# Reading the interface between a minibinder and a PR-1-like protein

The target is the basic form of a pathogenesis-related protein 1-like protein from Ipomoea, part of a family associated with plant defence. Its binding site combines an exposed strand edge, a cluster of histidines and several surrounding loops.

Target sequence: MEFSFLQLTIAIITFAAIAQTSFVQSACDSDCVKGFVAAHNAAREIVGSPPVHWNSTVADFAESYAAKRAADCAPQHSFNQAYGENIALASAELSPADAVKSWMDEKKDYDHKINACVGGMECHHYTQAVWGGSTSIGCARVTCKTGWMFVSCNYYPPGNYMGEKPYN

Starting minibinder, 77 residues: MKRKSPEEQLKALDELEKEVDKLDDDDPIDIYKEKFREIYQDMKRDVGGIIHMPSNVRMLSKKSVLLAIKEAKEILQ

Predicted starting complex, target first:
Amino acid sequence: MEFSFLQLTIAIITFAAIAQTSFVQSACDSDCVKGFVAAHNAAREIVGSPPVHWNSTVADFAESYAAKRAADCAPQHSFNQAYGENIALASAELSPADAVKSWMDEKKDYDHKINACVGGMECHHYTQAVWGGSTSIGCARVTCKTGWMFVSCNYYPPGNYMGEKPYN
Amino acid sequence: MKRKSPEEQLKALDELEKEVDKLDDDDPIDIYKEKFREIYQDMKRDVGGIIHMPSNVRMLSKKSVLLAIKEAKEILQ
């Protein structure tokens, strides 16, 4: 009787401890990191921008901000002046590659010769993603309580200075 | 927060543009950047089921504020 209760108590405690350790997850694991970096650098190579590298300080900010948005998926920039920022929200899974592609699809709406968005279209998610002066990125993906996914990347140094070209 | 119509947003941008046009090149621009941000933040768009926030653009001069306003007005038209 005493031995049986002790065995049951130990099993319950160890199960709870294992379950608690499984609750801690990053907003961007190693595959997520590779996906964001590779997708940015594929586009940057095409236009002659230097590659970006993952930066843990920038990524910690992106993860912290995405955690704040996880409650509501509010479509809101952080306005942290240290970083450039691209955001996308989706009602379903949005991979790192697909998030970056959605920003890179604005290339058709950017006229490099005149340094302007054309056709009444937004283009500055593209220009930030390929900004030659931005050397570091950090990104996060979270699923919000709404079921939507919030995706953001932050860039250091920041880009998208109006009137400046993203690349030569 | 109350959503503004595209017509109301366009009118607000026209008025802001007139205020900024009156500035000298060296005049402070911080209050006009904030007014622009308040209008621009509400201009999110849906593209194939992905909602994009308006770009986080940076403005360092009167000229760059006018460029940002021009682009925003073109999106609303």

The binder lays a short strand beside target Leu89 and runs the following loop past target His77, His124 and His125. One binder helix rests against target Phe79, and another against target Met162 and Glu122.

Every structure and binding outcome here comes from prediction, and nothing is measured. At each step, a script changes the best design so far, the incumbent, and the variant is compared with it.

## 1. E71K

Q: Is E71K a gain-of-affinity substitution?

A: No, predicted affinity falls sharply. Binder Glu71, in the third helix, lies against target Cys117 and hydrogen-bonds to target His124. With lysine, the binder has no reliable modelled position. Lysine reverses the charge and cannot accept a hydrogen bond, which may break the link to the histidine.

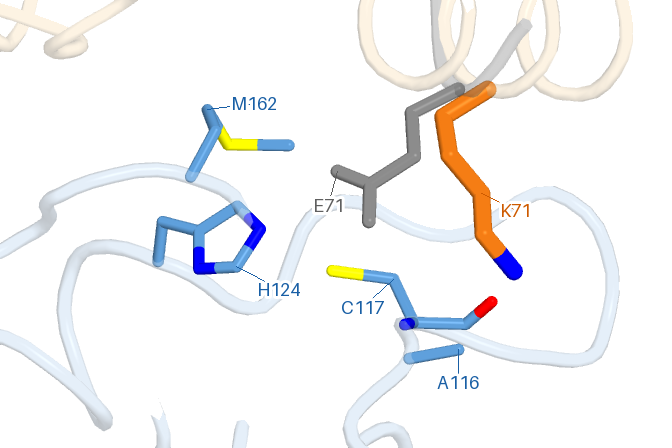
E71K laid onto the earlier pose, with the old side chain gray, the new one orange and target residues, including Cys117 and His124, blue. The close-ups each come from a single predicted structure, whose polar contacts are dashed; the discussion ignores those that don't recur across predictions.

## 2. I51F and E71Y

Q: Would you expect I51F with E71Y to loosen this binder's hold?

A: Yes, the modelled hold loosens greatly. Binder Ile51 pairs its backbone with target Leu89 and touches target Trp148. Aromatic rings here and at position 71 could crowd both patches, but without a dependable complex, neither change can be singled out.

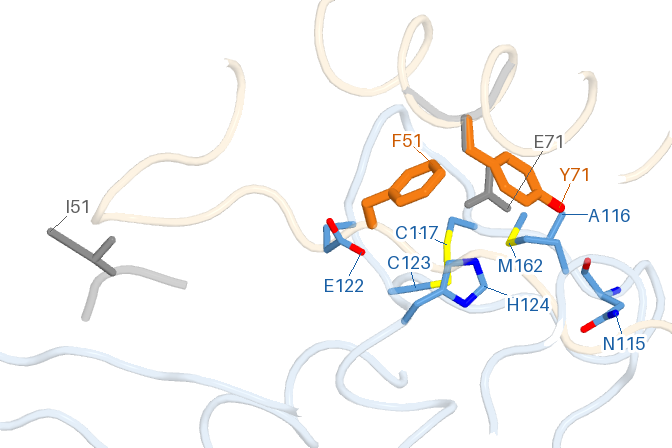
I51F and E71Y overlaid on the earlier pose, near target Cys117, Glu122 and His124.

## 3. R58S and I75L

Q: What do R58S and I75L do to target engagement?

A: Engagement is predicted to be far weaker, with no trustworthy placement. In the incumbent's loop, Arg58 hydrogen-bonds to the backbone of target Gln81 and Tyr83 and lies along Pro158 and Tyr161. Serine probably lacks the reach for this. Binder Ile75, beside target Glu122, changes more mildly but may contribute.

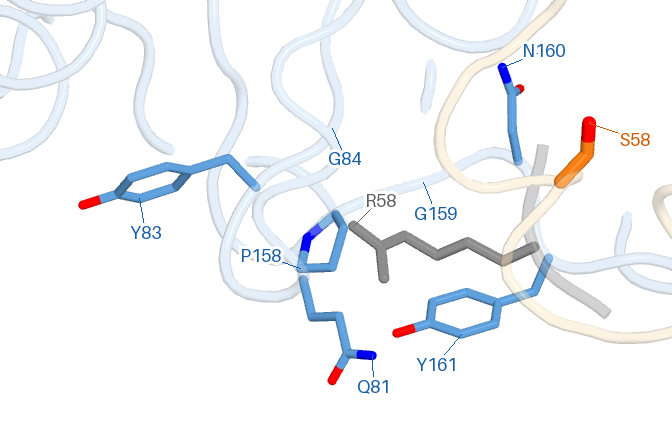
R58S with target Gln81, Tyr83, Pro158 and Tyr161.

## 4. I50N and S55L

Q: Do I50N and S55L bring a gain in affinity?

A: No, computed affinity drops steeply, and the binder's position becomes uncertain. Binder Ile50 makes a hydrophobic contact with target Leu94, while binder Ser55 hydrogen-bonds to target Glu122 and the backbone of His124 and His125. The pair plausibly mismatches both sites, putting a polar group by a greasy one and a greasy group among polar ones.

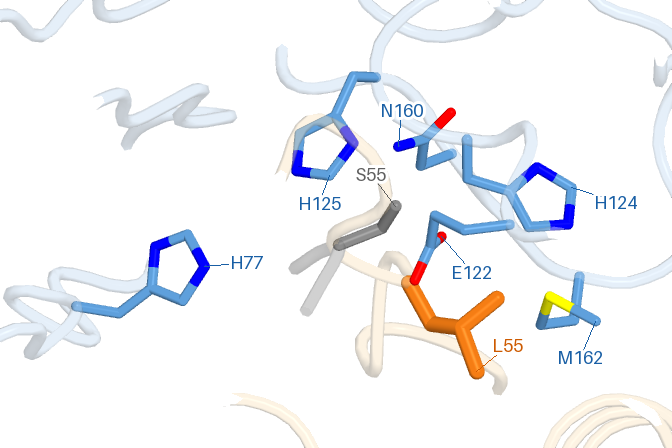
S55L superimposed on the earlier pose, among target His77, Glu122, His124 and His125.

## 5. I51M and I75Y

Q: Would you expect I51M with I75Y to loosen the hold?

A: No, the predicted hold is about the same. Binder Met51 keeps the strand contacts and reaches target Pro75, while binder Tyr75 adds target Met121. Meanwhile, binder Gln41 slips off target Phe79, and the backbone of binder Ser55 loses its bond to target Glu122. Gains and losses may cancel, and the starting design remains the incumbent.

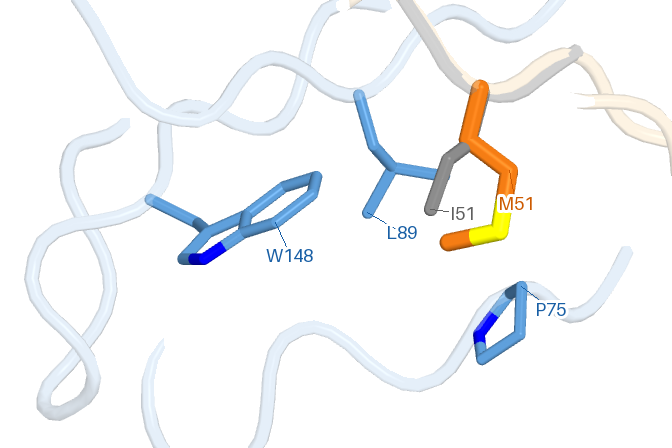
I51M beside target Pro75, Leu89 and Trp148.

## 6. V57F and R58A

Q: What do you predict for engagement with V57F and R58A?

A: Much weaker engagement is expected. Binder Val57 sits between target His124 and Met162, where phenylalanine may be too large, and alanine cannot reproduce the side-chain bonds of binder Arg58. No convincing complex emerges to separate these explanations.

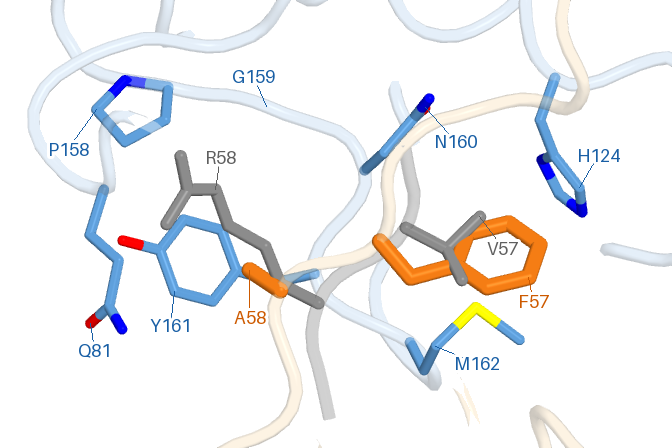
R58A and V57F near target Gln81, His124, Tyr161 and Met162.

## 7. R45Y

Q: Is R45Y a gain-of-affinity substitution?

A: Yes, predicted affinity improves. Arg45, in the binder's first strand, only grazes target Glu122, whereas tyrosine settles against it. Arginine looks like the natural partner for glutamate, but a broad, rigid ring apparently fits this surface better. R45Y joins the incumbent.

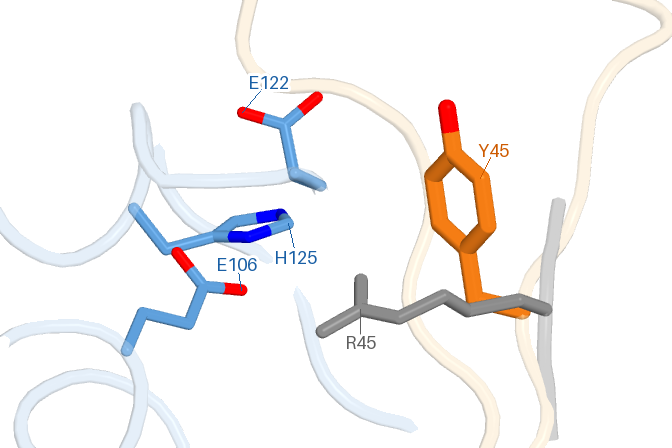
R45Y with target Glu106, Glu122 and His125.

## 8. E71Y

Q: Would you expect E71Y alone to loosen the hold?

A: Yes, the computed hold is far looser. Binder Tyr71 finds no lasting partner to replace target Cys117 and His124. Along the same helix, Ala68 loses target Met162 and Ile75 loses target Glu122, suggesting that the glutamate helps anchor the whole helix. This change could also account for the result in step 2.

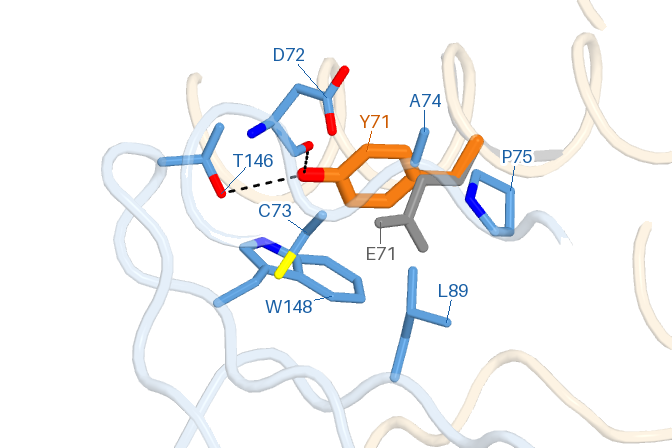
E71Y with the old binder laid onto the new pose, showing target Pro75, Leu89 and Trp148.

## 9. P54V and E71D

Q: How does engagement respond to P54V and E71D?

A: It is predicted to weaken severely, leaving no well-defined complex. Binder Pro54 bonds through its backbone to target His77, and its ring may hold the loop in shape. Aspartate keeps the charge at binder position 71 but may fall short of target His124. Either change could be responsible.

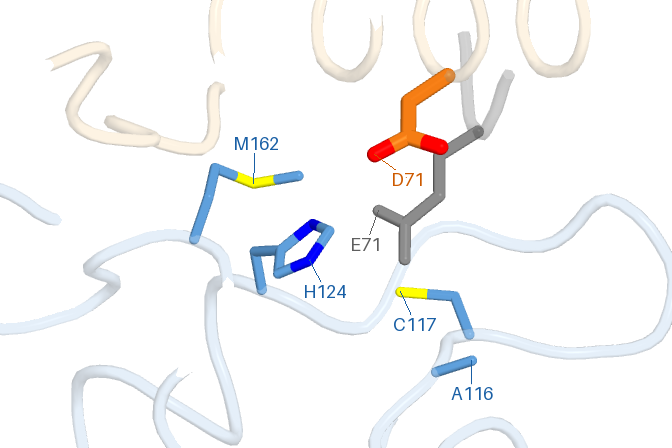
E71D near target Cys117, His124 and Met162.

## 10. V65L

Q: Does V65L raise affinity?

A: No, predicted affinity is essentially unchanged. Neither valine nor leucine at this third-helix position makes sustained contact with the target. Binder Glu71 picks up a contact with target Met162 to no evident benefit, and the incumbent stays.

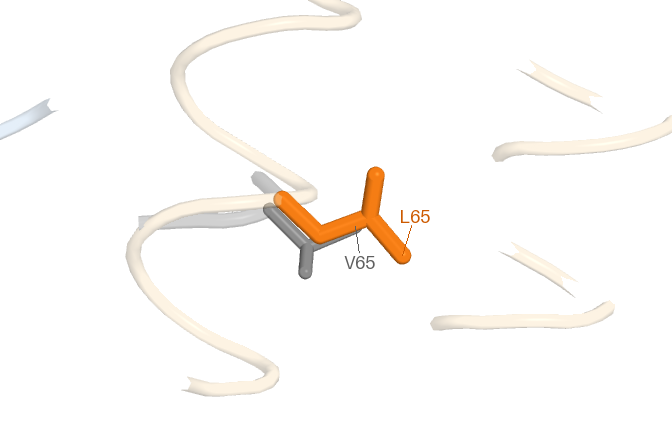
V65L, with no target residue near enough to draw.

## 11. Y45E and S55I

Q: Would you expect Y45E with S55I to loosen the hold?

A: Yes, the modelled hold loosens drastically, and the binder cannot be placed with confidence. Glutamate at binder position 45 replaces the ring beside target Glu122 with a potentially repulsive charge. Isoleucine removes the hydroxyl that links binder Ser55 to the backbone of target His124. Both are plausible costs.

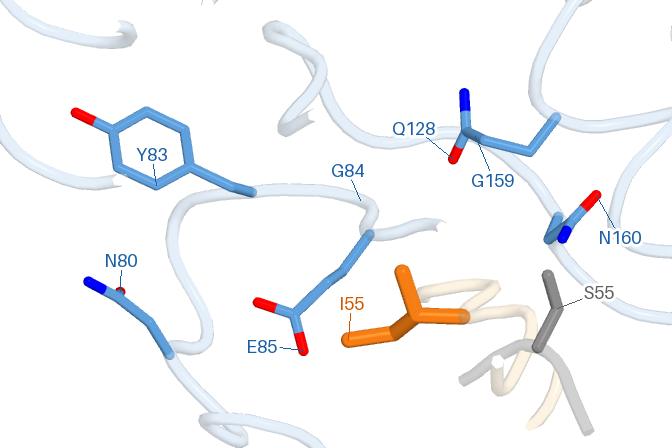
S55I laid onto the earlier pose, near target Tyr83, Glu85 and Asn160.

## 12. R58S and E71F

Q: What consequence do R58S and E71F have for engagement?

A: The prediction is far weaker engagement, without a credible bound arrangement. The binder gives up the arginine that reaches target Gln81 and Tyr83 and the carboxylate that bonds to target His124. Separate anchors probably fail together.

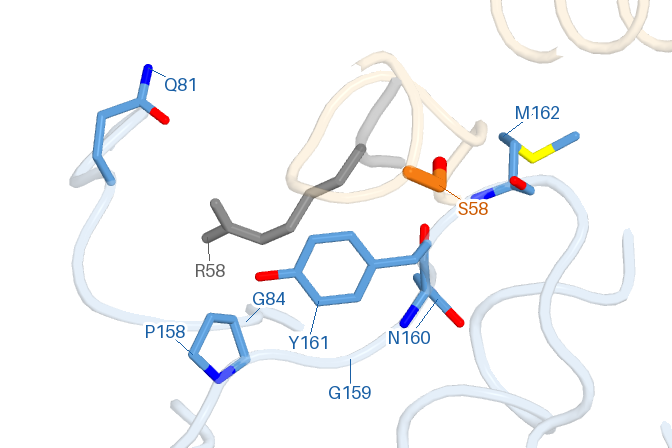
R58S overlaid on the earlier pose, with target Gln81, Pro158 and Tyr161.

## 13. I51L and E71N

Q: Are I51L and E71N a gain-of-affinity pair?

A: No, they greatly reduce predicted affinity. Binder Leu51 keeps the backbone bond to target Leu89, but trades side-chain contact with Leu89 and Trp148 for Pro75. Binder Asn71 merely brushes target His124 and Met162. The binder shifts, its Gln41 leaving target Phe79 and its His52 losing the bond to target Ser102. Both changed sites look less secure, so the cause stays open.

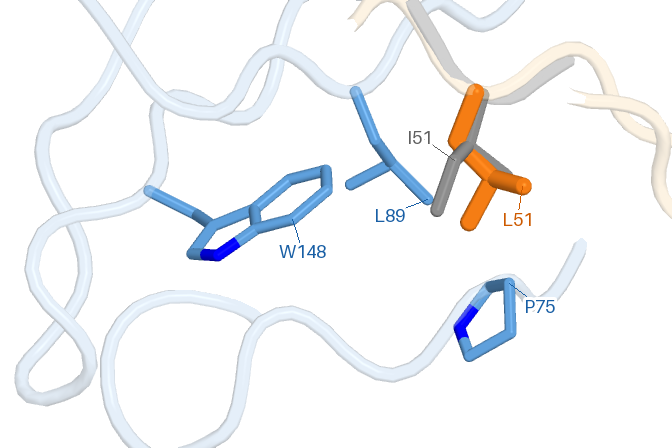
I51L beside target Pro75, Leu89 and Trp148.

## 14. R58S and E71V

Q: Would you expect R58S with E71V to loosen the hold?

A: Yes, the predicted hold is much looser, and the complex is again unresolved. Valine is smaller than the phenylalanine of step 12, but its side chain is equally unable to bond to target His124. With binder Arg58 also missing in both variants, lost polar contacts seem a likelier explanation than bulk alone.

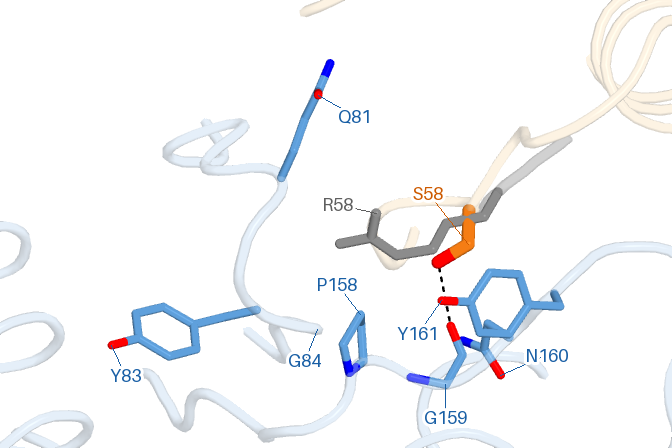
R58S facing target Gln81, Tyr83 and Asn160.

## 15. K44I and E74A

Q: What do you predict for engagement with K44I and E74A?

A: Stronger engagement is expected. Binder loop position 44 still touches target Pro75, whose nonpolar ring may suit isoleucine better than lysine. In the third helix, Glu74 only skims target Cys117 and Gly120, and alanine retains a faint touch on Gly120.

Binder Ser55 also gains hydrogen bonds to the backbone of target Glu85 and, through its own backbone, to target His125, hinting at a better-seated loop. Neither change is tested alone, and both join R45Y in the incumbent.

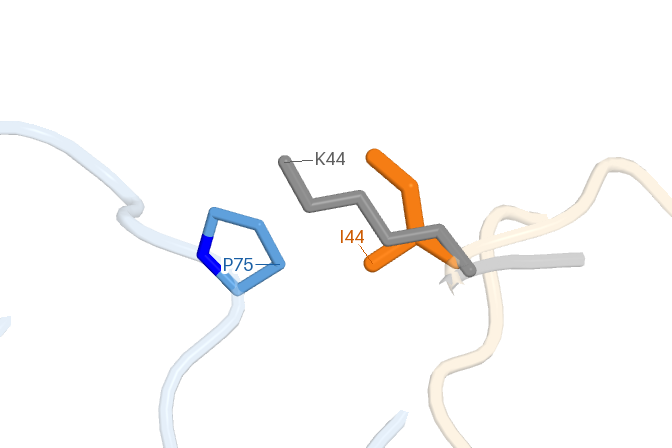
K44I next to target Pro75.

## 16. R37I and M53H

Q: Do R37I and M53H improve affinity?

A: No, computed affinity falls a long way. Position 37, in the binder's second helix, still meets target Phe79. In the loop, His53 keeps methionine's contacts with target Pro75, His77, Ile87 and His125 but loses Gln76, and binder Asn56 loses its packing against target Glu85. A rigid, polar ring may fit less well than flexible methionine, though these modest differences do not explain so large a drop.

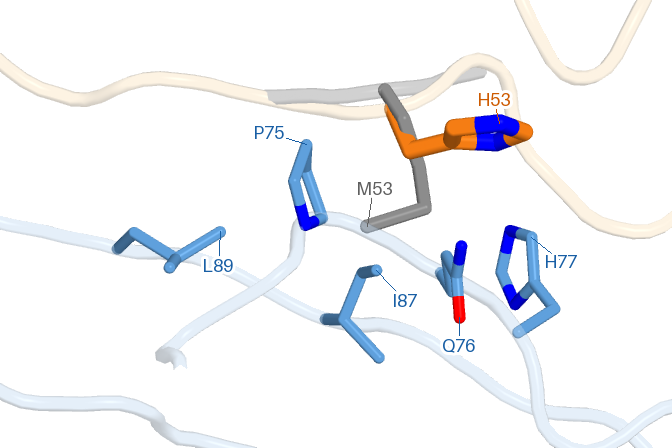
M53H among target Pro75, Gln76, His77 and Ile87.

## 17. I29E and S55L

Q: Would you expect I29E with S55L to loosen the hold?

A: Yes, the modelled hold weakens greatly, with no dependable placement. The incumbent's Ser55 sits in a hydrogen-bond network that includes target Glu85, Asn86, His124 and Asn160, which a leucine side chain cannot join. That makes S55L the likelier cause. Binder Ile29 has no regular target partner, although a charge there could disturb the binder's own fold.

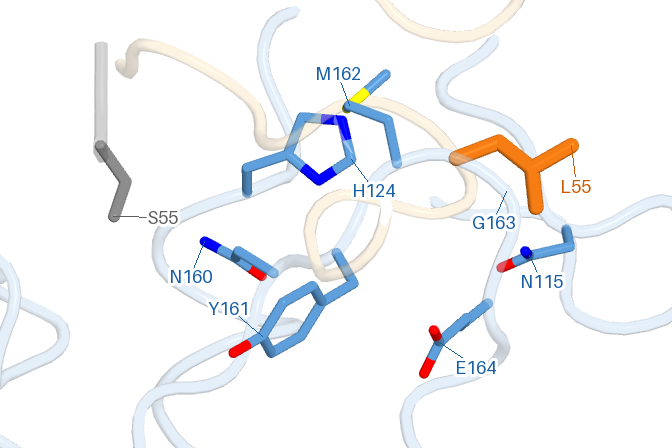
S55L superimposed on the earlier pose, near target His124, Asn160 and Met162.

## 18. R3S and V65L

Q: What happens to engagement with R3S and V65L?

A: It is predicted to strengthen, and both changes are kept. Arg3, near the binder's N-terminus, lightly touches target Pro75, while neither Ser3 nor Leu65 stays in contact with the target. Elsewhere, binder Tyr45 gains a hydrogen bond to target His125, and binder Met59 meets target Met162, so the effect appears indirect. V65L alone is neutral on the incumbent of step 10, which points to R3S or to a combined effect.

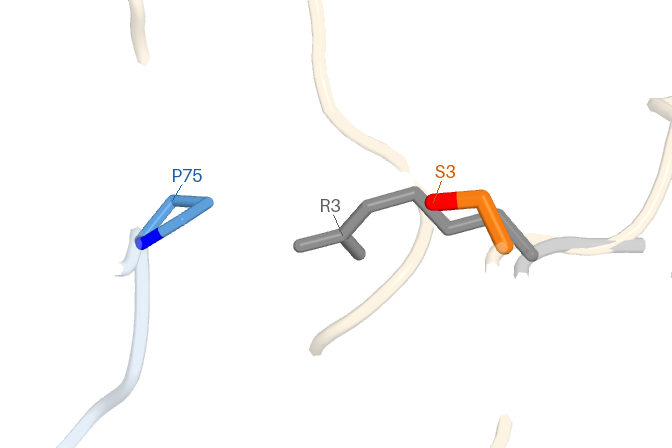
R3S with target Pro75.

## The overall best design

The design from step 18 carries R3S, K44I, R45Y, V65L and E74A. It ranks far above the start in predicted binding, and its interface is modelled with confidence.

Final sequence: MKSKSPEEQLKALDELEKEVDKLDDDDPIDIYKEKFREIYQDMIYDVGGIIHMPSNVRMLSKKSLLLAIKEAKAILQ

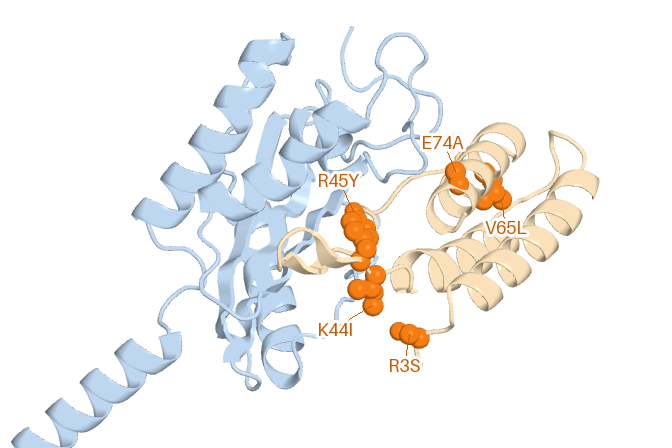
The whole final complex, with the target pale blue, the binder pale orange and side chains that differ from the start as orange spheres.

## What this target wants from a binder

The predictions favor an interface built around binder residues 50 to 58. On the strand, hydrophobic Ile50 covers target Leu94, Ile51 meets target Leu89 and Trp148, and His52 bonds to target Ser102. Methionine appears tolerable at position 51. In the loop, they favor flexible, nonpolar Met53 against target Pro75 and Ile87, small, polar Ser55 within the hydrogen-bond network, and long Arg58 reaching the backbone of target Gln81 and Tyr83. These preferences rest on contacts and paired changes, so each is tentative.

Single changes give firmer support to glutamate at binder position 71, facing target His124, and tyrosine at 45, which ends up against target Glu122 and bonded to Glu106 and His125. Nonpolar binder residues, including Val57, Met59 and Ala68, surround target Met162. At the margins, the predictions favor uncharged replacements, with Ile44 paired with Ala74 and Ser3 with Leu65.

The changes to avoid are bulky hydrophobic residues at binder position 55, short side chains at 58 and replacements for Glu71. Every variant carrying one of these is predicted to bind far more weakly, as is the pairing of R37I with M53H.